# A nanobody against a Pseudonocardia MmcQ/YjbR family DNA-binding protein

Target sequence: MAVIEDVRPLGAGLERSYQVYVRGRLKFRVKQIVYVAFSLDESVMGFAFPKEERAALVASEPHKFQMPSASDMRFNWVHADLAALDPTEARELVVDAWRMVVPKKLCRAYNLTHPNGPG

Starting nanobody (VHH): QVQLVETGGGLVQAGGSLRLSCAASGSIFSINFMGWFRQAPGKEREFVATIIWSSGSTYYADSVKGRFTISRDNGKNMVYLQMHSLKPEDTAIYYCAARRRGRRLFSPPEAYWGQGTQVTVSS

Predicted structure:
Amino acid sequence: MAVIEDVRPLGAGLERSYQVYVRGRLKFRVKQIVYVAFSLDESVMGFAFPKEERAALVASEPHKFQMPSASDMRFNWVHADLAALDPTEARELVVDAWRMVVPKKLCRAYNLTHPNGPG
Amino acid sequence: QVQLVETGGGLVQAGGSLRLSCAASGSIFSINFMGWFRQAPGKEREFVATIIWSSGSTYYADSVKGRFTISRDNGKNMVYLQMHSLKPEDTAIYYCAARRRGRRLFSPPEAYWGQGTQVTVSS
Repeated sequence: MAVIEDVRPLGAGLERSYQVYVRGRLKFRVKQIVYVAFSLDESVMGFAFPKEERAALVASEPHKFQMPSASDMRFNWVHADLAALDPTEARELVVDAWRMVVPKKLCRAYNLTHPNGPG
Repeated sequence: QVQLVETGGGLVQAGGSLRLSCAASGSIFSINFMGWFRQAPGKEREFVATIIWSSGSTYYADSVKGRFTISRDNGKNMVYLQMHSLKPEDTAIYYCAARRRGRRLFSPPEAYWGQGTQVTVSS
């Protein structure tokens, strides 16, 4: 069972990543791009994910993942219920979302220093 | 590597039934998901049904709930899709897919795909 504290350190620790609060909701950004966002009660994590793949993800694990709101359907975005994830899975989702918003060279550098993933 | 071979497709009249089979071979311990997708001409590939290897839990697309049943035979590394009450809109190439352990995409190299089997439902 994951909680926001299992992933919060990644929002500031990943290269070029920083945290902001918008209307009380925590978001992780690179430049102007939000790649992770949390619901106000911190139970739901939205994260960058290829929109062409998300319907299959949600359908295959509907207890973990949900489609985004109608207004977000045009973006590479999907929701997860944090309580349905384990902490390792939640961290992997955050790092994968970050990989979508940084240059490939940073992804390679991260992989060299984290051969077993984010832990 | 995992190889997937689908069988059981064919022509059937509306209201009829078919059973699709998917045989998996190779490094099968490396997968955590097996399931069925379909693609009709001119449309995007869509999810049909899945079975989670460890738990046996099954999930279905809304369009097939109550009509299709996914099952497995772990001793033979087989996954089946029993289709009942077939409709013309079920006409598609049906693909078996297996997602690698720890992965979330259904695109190579994160997932393996069979060649597909044609299902045609006439009115």

## The site

The target presented a largely helical surface, with a nonpolar patch (Phe49, Leu57, Leu93), small residues (Ala56, Ala59, Ser60) and acidic side chains (Glu53, Glu61, Glu89, Glu92, Asp96). The nanobody met it mainly through CDR3, while framework residues Phe37 and Phe47 rested on target Ala56 and Ala59, respectively.

All structures and binding effects described here came from computation, not experiment. Each variant was made from, and compared with, the best nanobody up to that point, called the working design. Numbering is sequential along each chain.

## Ile52 to Val and Leu105 to Ile

Ile52 in CDR2 grazed target Ser60, and Leu105 in CDR3 lay against target Phe49, Pro50 and Glu53. Together, the mutations were predicted to diminish binding. The variant could not be placed reliably on the target, leaving no contacts to explain the cost.

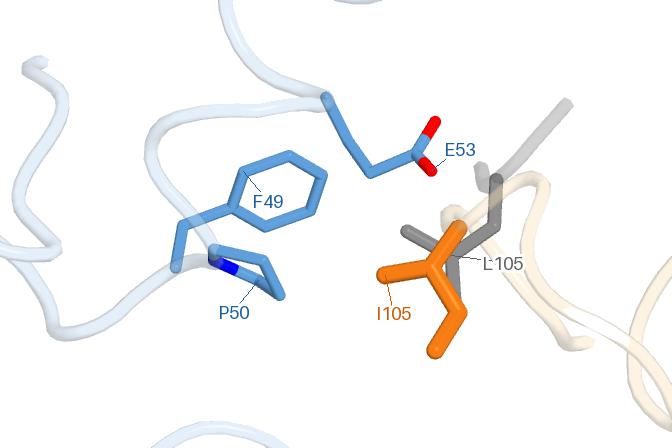
Leu105 to Ile beside target Phe49, Pro50 and Glu53, with the old side chain gray, the new one orange and target residues blue. These views use one predicted model apiece and draw its polar contacts as dashes; the text follows the consensus of the predictions, so the two can differ.

## Phe106 to Arg

Phe106 in CDR3 touched target Ala56, and its backbone hydrogen-bonded to target Glu53. Arginine was predicted to diminish binding, and the binding mode became uncertain. A flexible, charged chain may have been a poor cover for the alanine's methyl group.

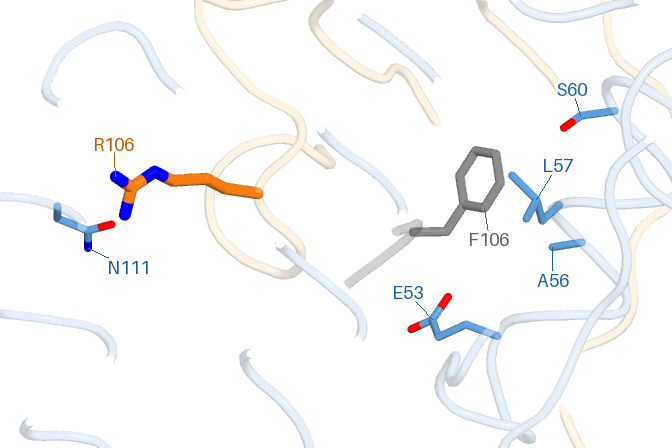
Phe106 to Arg, overlaid on the earlier pose near target Glu53, Ala56, Leu57 and Ser60.

## Leu105 to Arg and Phe106 to Leu

These neighbors together covered target Phe49, Pro50, Glu53 and Ala56. Predicted binding was essentially unchanged, and the variant was not adopted. Arg105 formed a salt bridge with Glu53, while Leu106 kept the backbone hydrogen bond but leaned on Glu53 instead of Ala56. Losses elsewhere may have offset the new bridge: binder Phe33 and Tyr59 left target Ser60 and Pro62, and binder Arg99 lost its salt bridge to target Glu61.

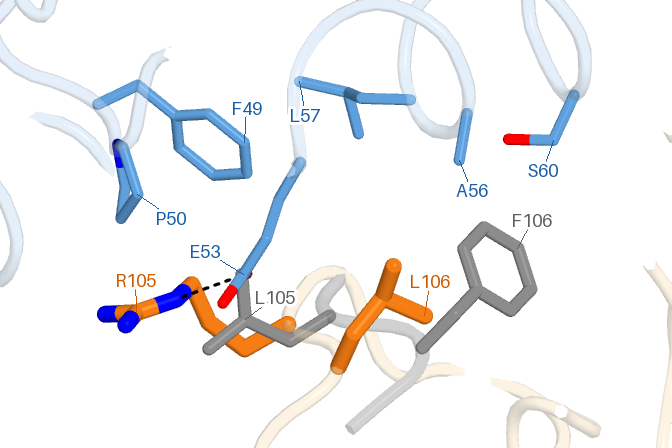
Leu105 to Arg and Phe106 to Leu, with target Phe49, Pro50, Glu53 and Ala56.

## Arg99 to His and Arg104 to Val

In CDR3, binder Arg99 hydrogen-bonded to target Ser60 and paired with Glu61. Binder Arg104 crossed the target's nonpolar patch and bridged to Glu89, Glu92 and Asp96. The double mutation diminished predicted binding and gave no dependable complex. Losing two positive charges opposite an acidic surface was a plausible cause.

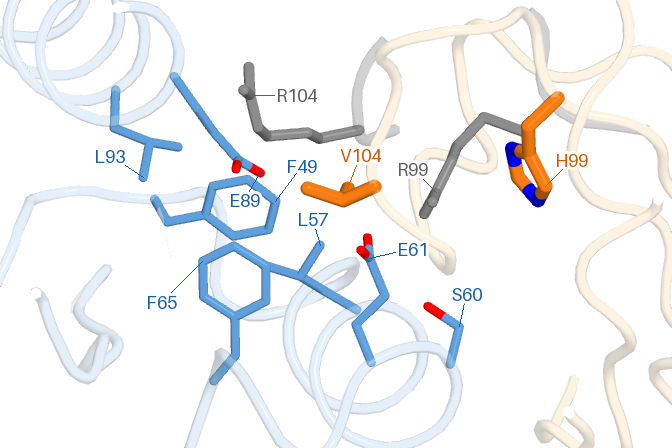
Arg99 to His and Arg104 to Val, overlaid on the earlier pose near target Phe49, Leu57, Glu61 and Glu89.

## Phe33 to Glu

Phe33 in CDR1 rested against target Ser60. With glutamate there, modelled binding diminished. No trustworthy arrangement emerged, but the new carboxylate may have been repelled by nearby target Glu61.

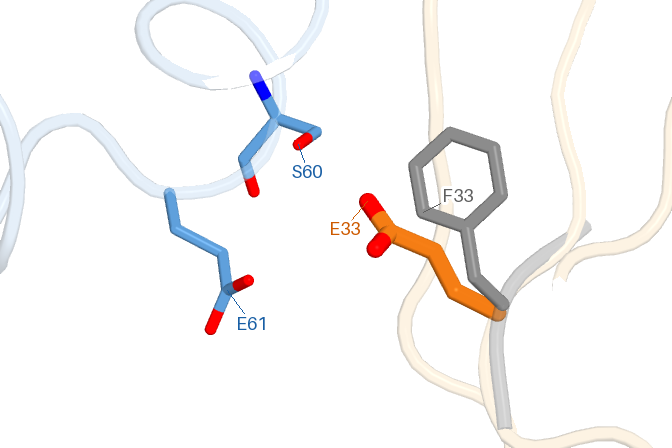
Phe33 to Glu, overlaid on the earlier pose beside target Ser60 and Glu61.

## Phe106 to Tyr

This mutation added a hydroxyl to the ring that contacted target Ala56. It was predicted to diminish binding and left the nanobody's placement unresolved. The hydroxyl may have lacked a well-positioned partner.

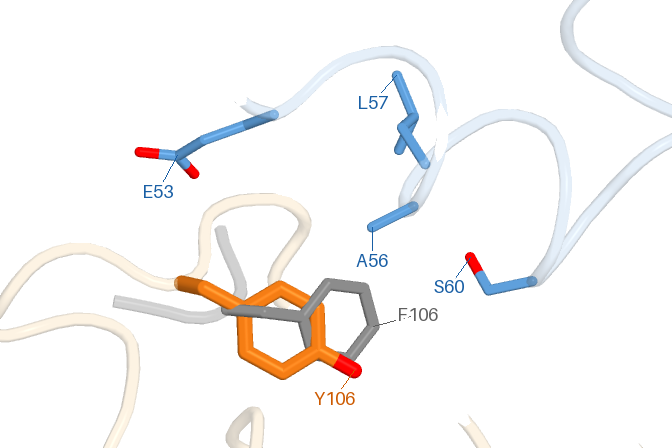
Phe106 to Tyr, with target Glu53, Ala56, Leu57 and Ser60.

## Tyr59 to Pro and Ser107 to Ile

Tyr59 in CDR2 lay against target Pro62, and Ser107 in CDR3 hydrogen-bonded to target Glu53. The two mutations diminished computed binding, with no reliable geometry to inspect. The missing ring, strain from proline or the missing serine hydroxyl could each have contributed.

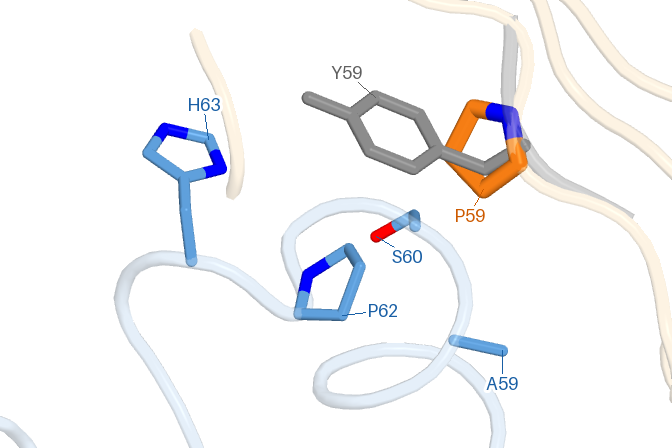
Tyr59 to Pro, overlaid on the earlier pose near target Pro62 and His63.

## Phe106 to Ile

A branched aliphatic chain replaced the ring over target Ala56. Predicted binding diminished, and the nanobody's position was uncertain. Hydrophobicity alone was apparently insufficient here.

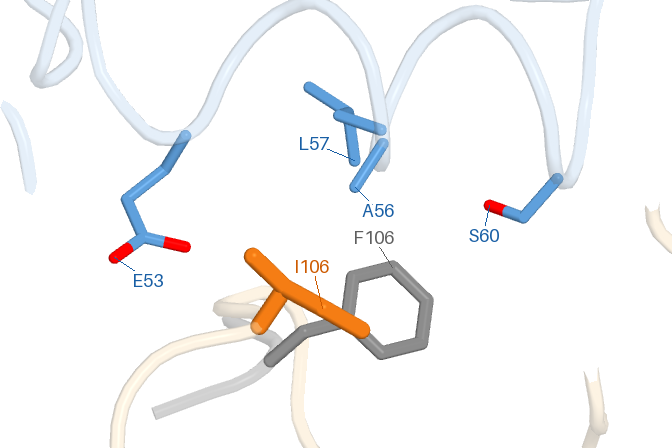
Phe106 to Ile, with target Glu53, Ala56, Leu57 and Ser60.

## Ser107 to Asn

An amide replaced the hydroxyl that bonded to target Glu53. Binding was predicted to diminish, and the interface was poorly defined. Asparagine can also donate hydrogen bonds, so size and geometry probably mattered.

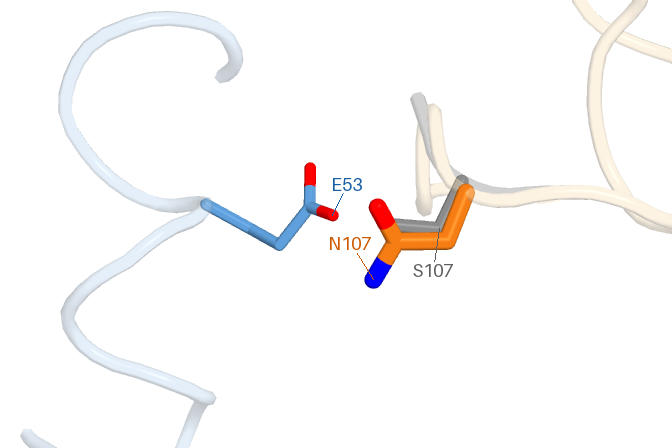
Ser107 to Asn, overlaid on the earlier pose beside target Glu53.

## Leu105 to Gly and Ser107 to Thr

Both original residues touched target Glu53, with Leu105 also covering target Phe49 and Pro50. The mutations diminished modelled binding and yielded no settled orientation. Glycine may have loosened the loop, or threonine's methyl group may have crowded it.

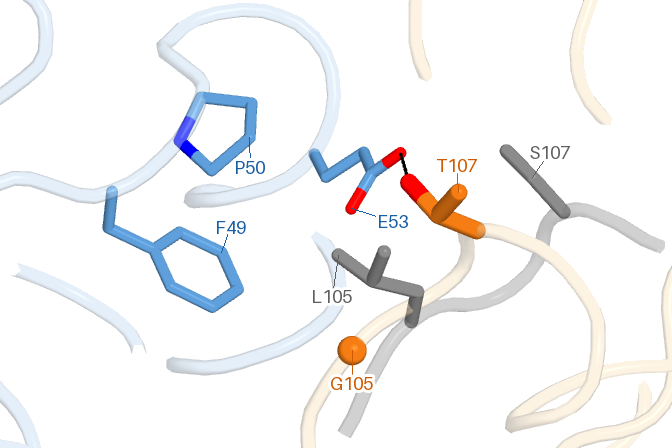
Leu105 to Gly and Ser107 to Thr, with target Phe49, Pro50 and Glu53.

## Ile52 to Leu and Ser107 to Tyr

Ile52 brushed target Ser60, while Ser107 bonded to target Glu53. These changes were predicted to diminish binding. The complex was too uncertain to interpret, although tyrosine may have been too bulky for the serine's place.

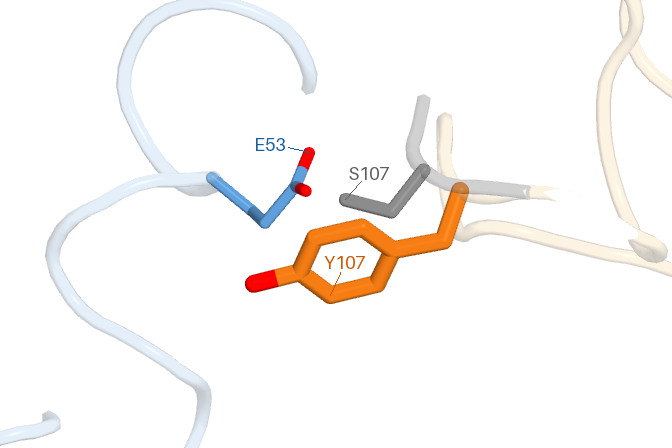
Ser107 to Tyr, overlaid on the earlier pose beside target Glu53.

## Arg99 to Lys and Ser107 to Thr

Binder Arg99 engaged target Ser60 and Glu61, and binder Ser107 engaged target Glu53. Computed binding diminished, without a credible placement. Charge and hydroxyl were both preserved, suggesting that shape mattered at one or both positions.

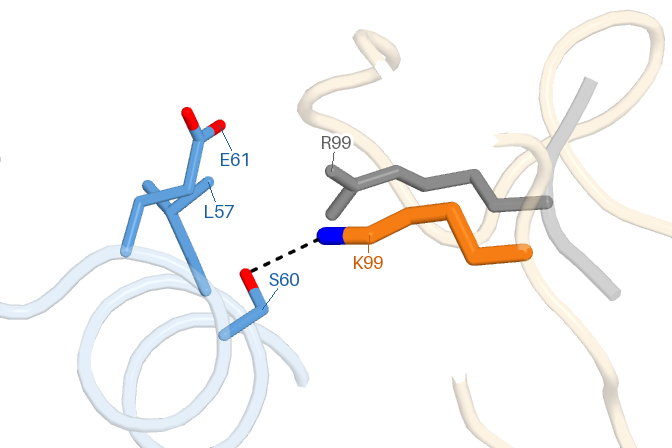
Arg99 to Lys, with target Leu57, Ser60 and Glu61.

## Phe33 to Thr and Ser107 to Thr

Phe33 met target Ser60, and Ser107 met target Glu53. The double mutation was predicted to diminish binding, and the variant's contacts could not be assigned. Every variant containing Thr107 had fared worse, but none isolated that mutation.

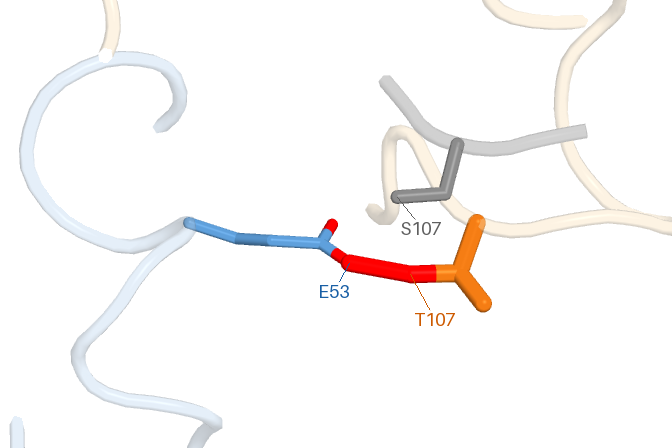
Ser107 to Thr beside target Glu53.

## Ile52 to Thr and Phe106 to Trp

Ile52 lay at the edge of target Ser60, and Phe106 covered target Ala56. The mutations were predicted to boost binding, and both entered the working design, which until then had remained the starting nanobody.

Trp106 kept the Ala56 contact and the backbone bond to target Glu53, and also lay against Ser60 and hydrogen-bonded to it. Thr52 made no persistent contact, and binder Phe33 traded Ser60 for target Glu61. The indole, a broad ring with an NH donor, plausibly suited this alanine and serine surface, though its effect was not separated from that of Thr52.

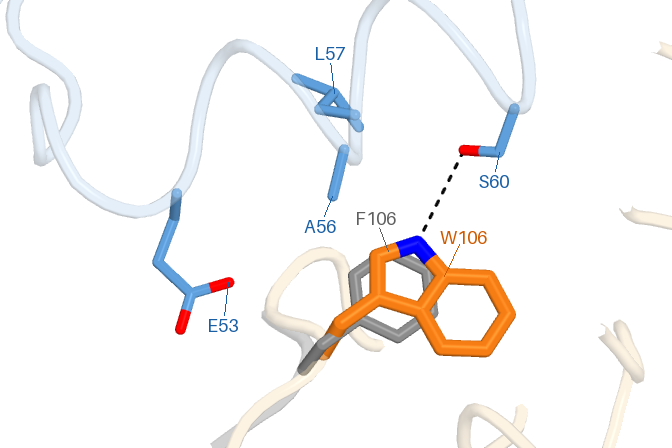
Phe106 to Trp, with target Glu53, Ala56, Leu57 and Ser60.

## Leu105 to Gln

Leu105 now touched target Phe49 and Glu53. Glutamine boosted predicted binding and was carried forward. It held both contacts and reached target Pro50, while binder Arg104 gained packing against target Glu89. An unbranched chain with a polar tip may have suited this boundary between nonpolar and acidic surface.

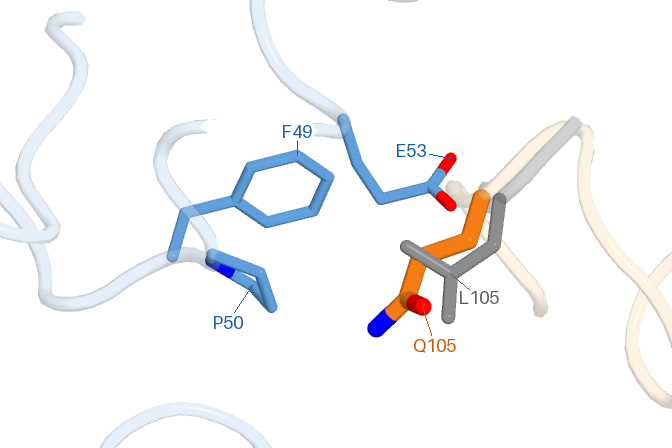
Leu105 to Gln, with target Phe49, Pro50 and Glu53.

## Gly102 to Asn and Arg104 to Lys

Gly102 in CDR3 scarcely reached target Glu92. Arg104 covered the target's nonpolar patch and paired with its Glu89 and Glu92. The combination was predicted to boost binding and was retained.

Asn102 settled against Glu92. Lys104 kept the patch and the Glu89 salt bridge, added target Phe65 and exchanged the Glu92 bridge for one to target Glu61, despite the nearby positive charge of target Lys64. Fuller packing may explain the gain, but neither mutation could be credited alone.

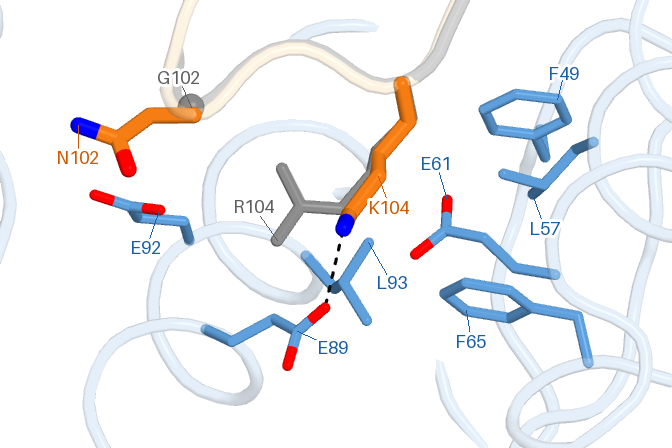
Gly102 to Asn and Arg104 to Lys, with target Glu61, Phe65, Glu89 and Glu92.

## Arg103 to Gln

Arg103 in CDR3 formed a salt bridge with target Asp96, close to the target's own Arg99. Glutamine was predicted to diminish binding sharply and was rejected. It made no lasting contact, the nanobody shifted, and binder Phe47 and Tyr59 lost target Ser60 and His63, respectively. The bridge probably anchored the overall orientation, outweighing any repulsion between the arginines.

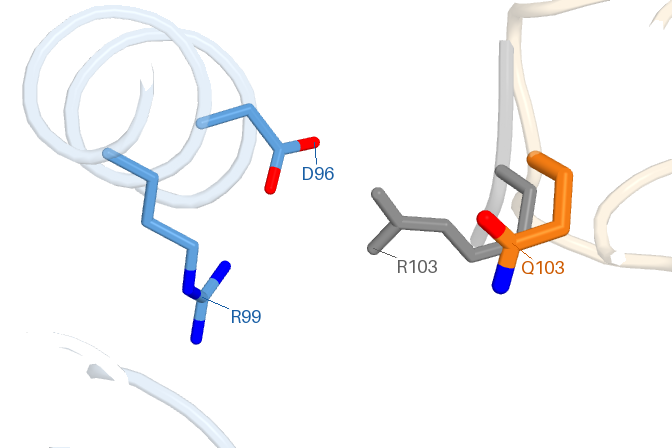
Arg103 to Gln, with target Asp96 and Arg99.

## What the target wants from a binder

The best design carried Ile52 to Thr, Gly102 to Asn, Arg104 to Lys, Leu105 to Gln and Phe106 to Trp. Its predicted binding was far better than the starting nanobody's, and its interface was modelled with confidence.

Final nanobody: QVQLVETGGGLVQAGGSLRLSCAASGSIFSINFMGWFRQAPGKEREFVATITWSSGSTYYADSVKGRFTISRDNGKNMVYLQMHSLKPEDTAIYYCAARRRNRKQWSPPEAYWGQGTQVTVSS

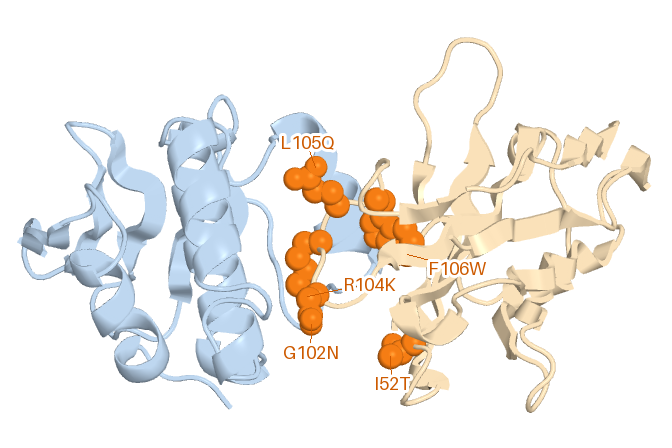
The final complex, with the target pale blue, the nanobody pale orange and mutated side chains as orange spheres.

The predictions favored positive charges at binder positions 99, 103 and 104, facing target Glu61, Asp96 and Glu89, with a long chain at 104 to cover the nonpolar patch. They also favored glutamine at 105, tryptophan at 106 (tested alongside Thr52) and serine at 107, all engaging target Glu53. The binder's aromatic Phe33, Phe37, Phe47 and Tyr59 supplied the surrounding packing.

The predictions disfavored neutralizing those CDR3 charges, notably at 103, placing an acid at 33, substituting arginine, tyrosine or isoleucine at 106, and every tested variant that enlarged Ser107.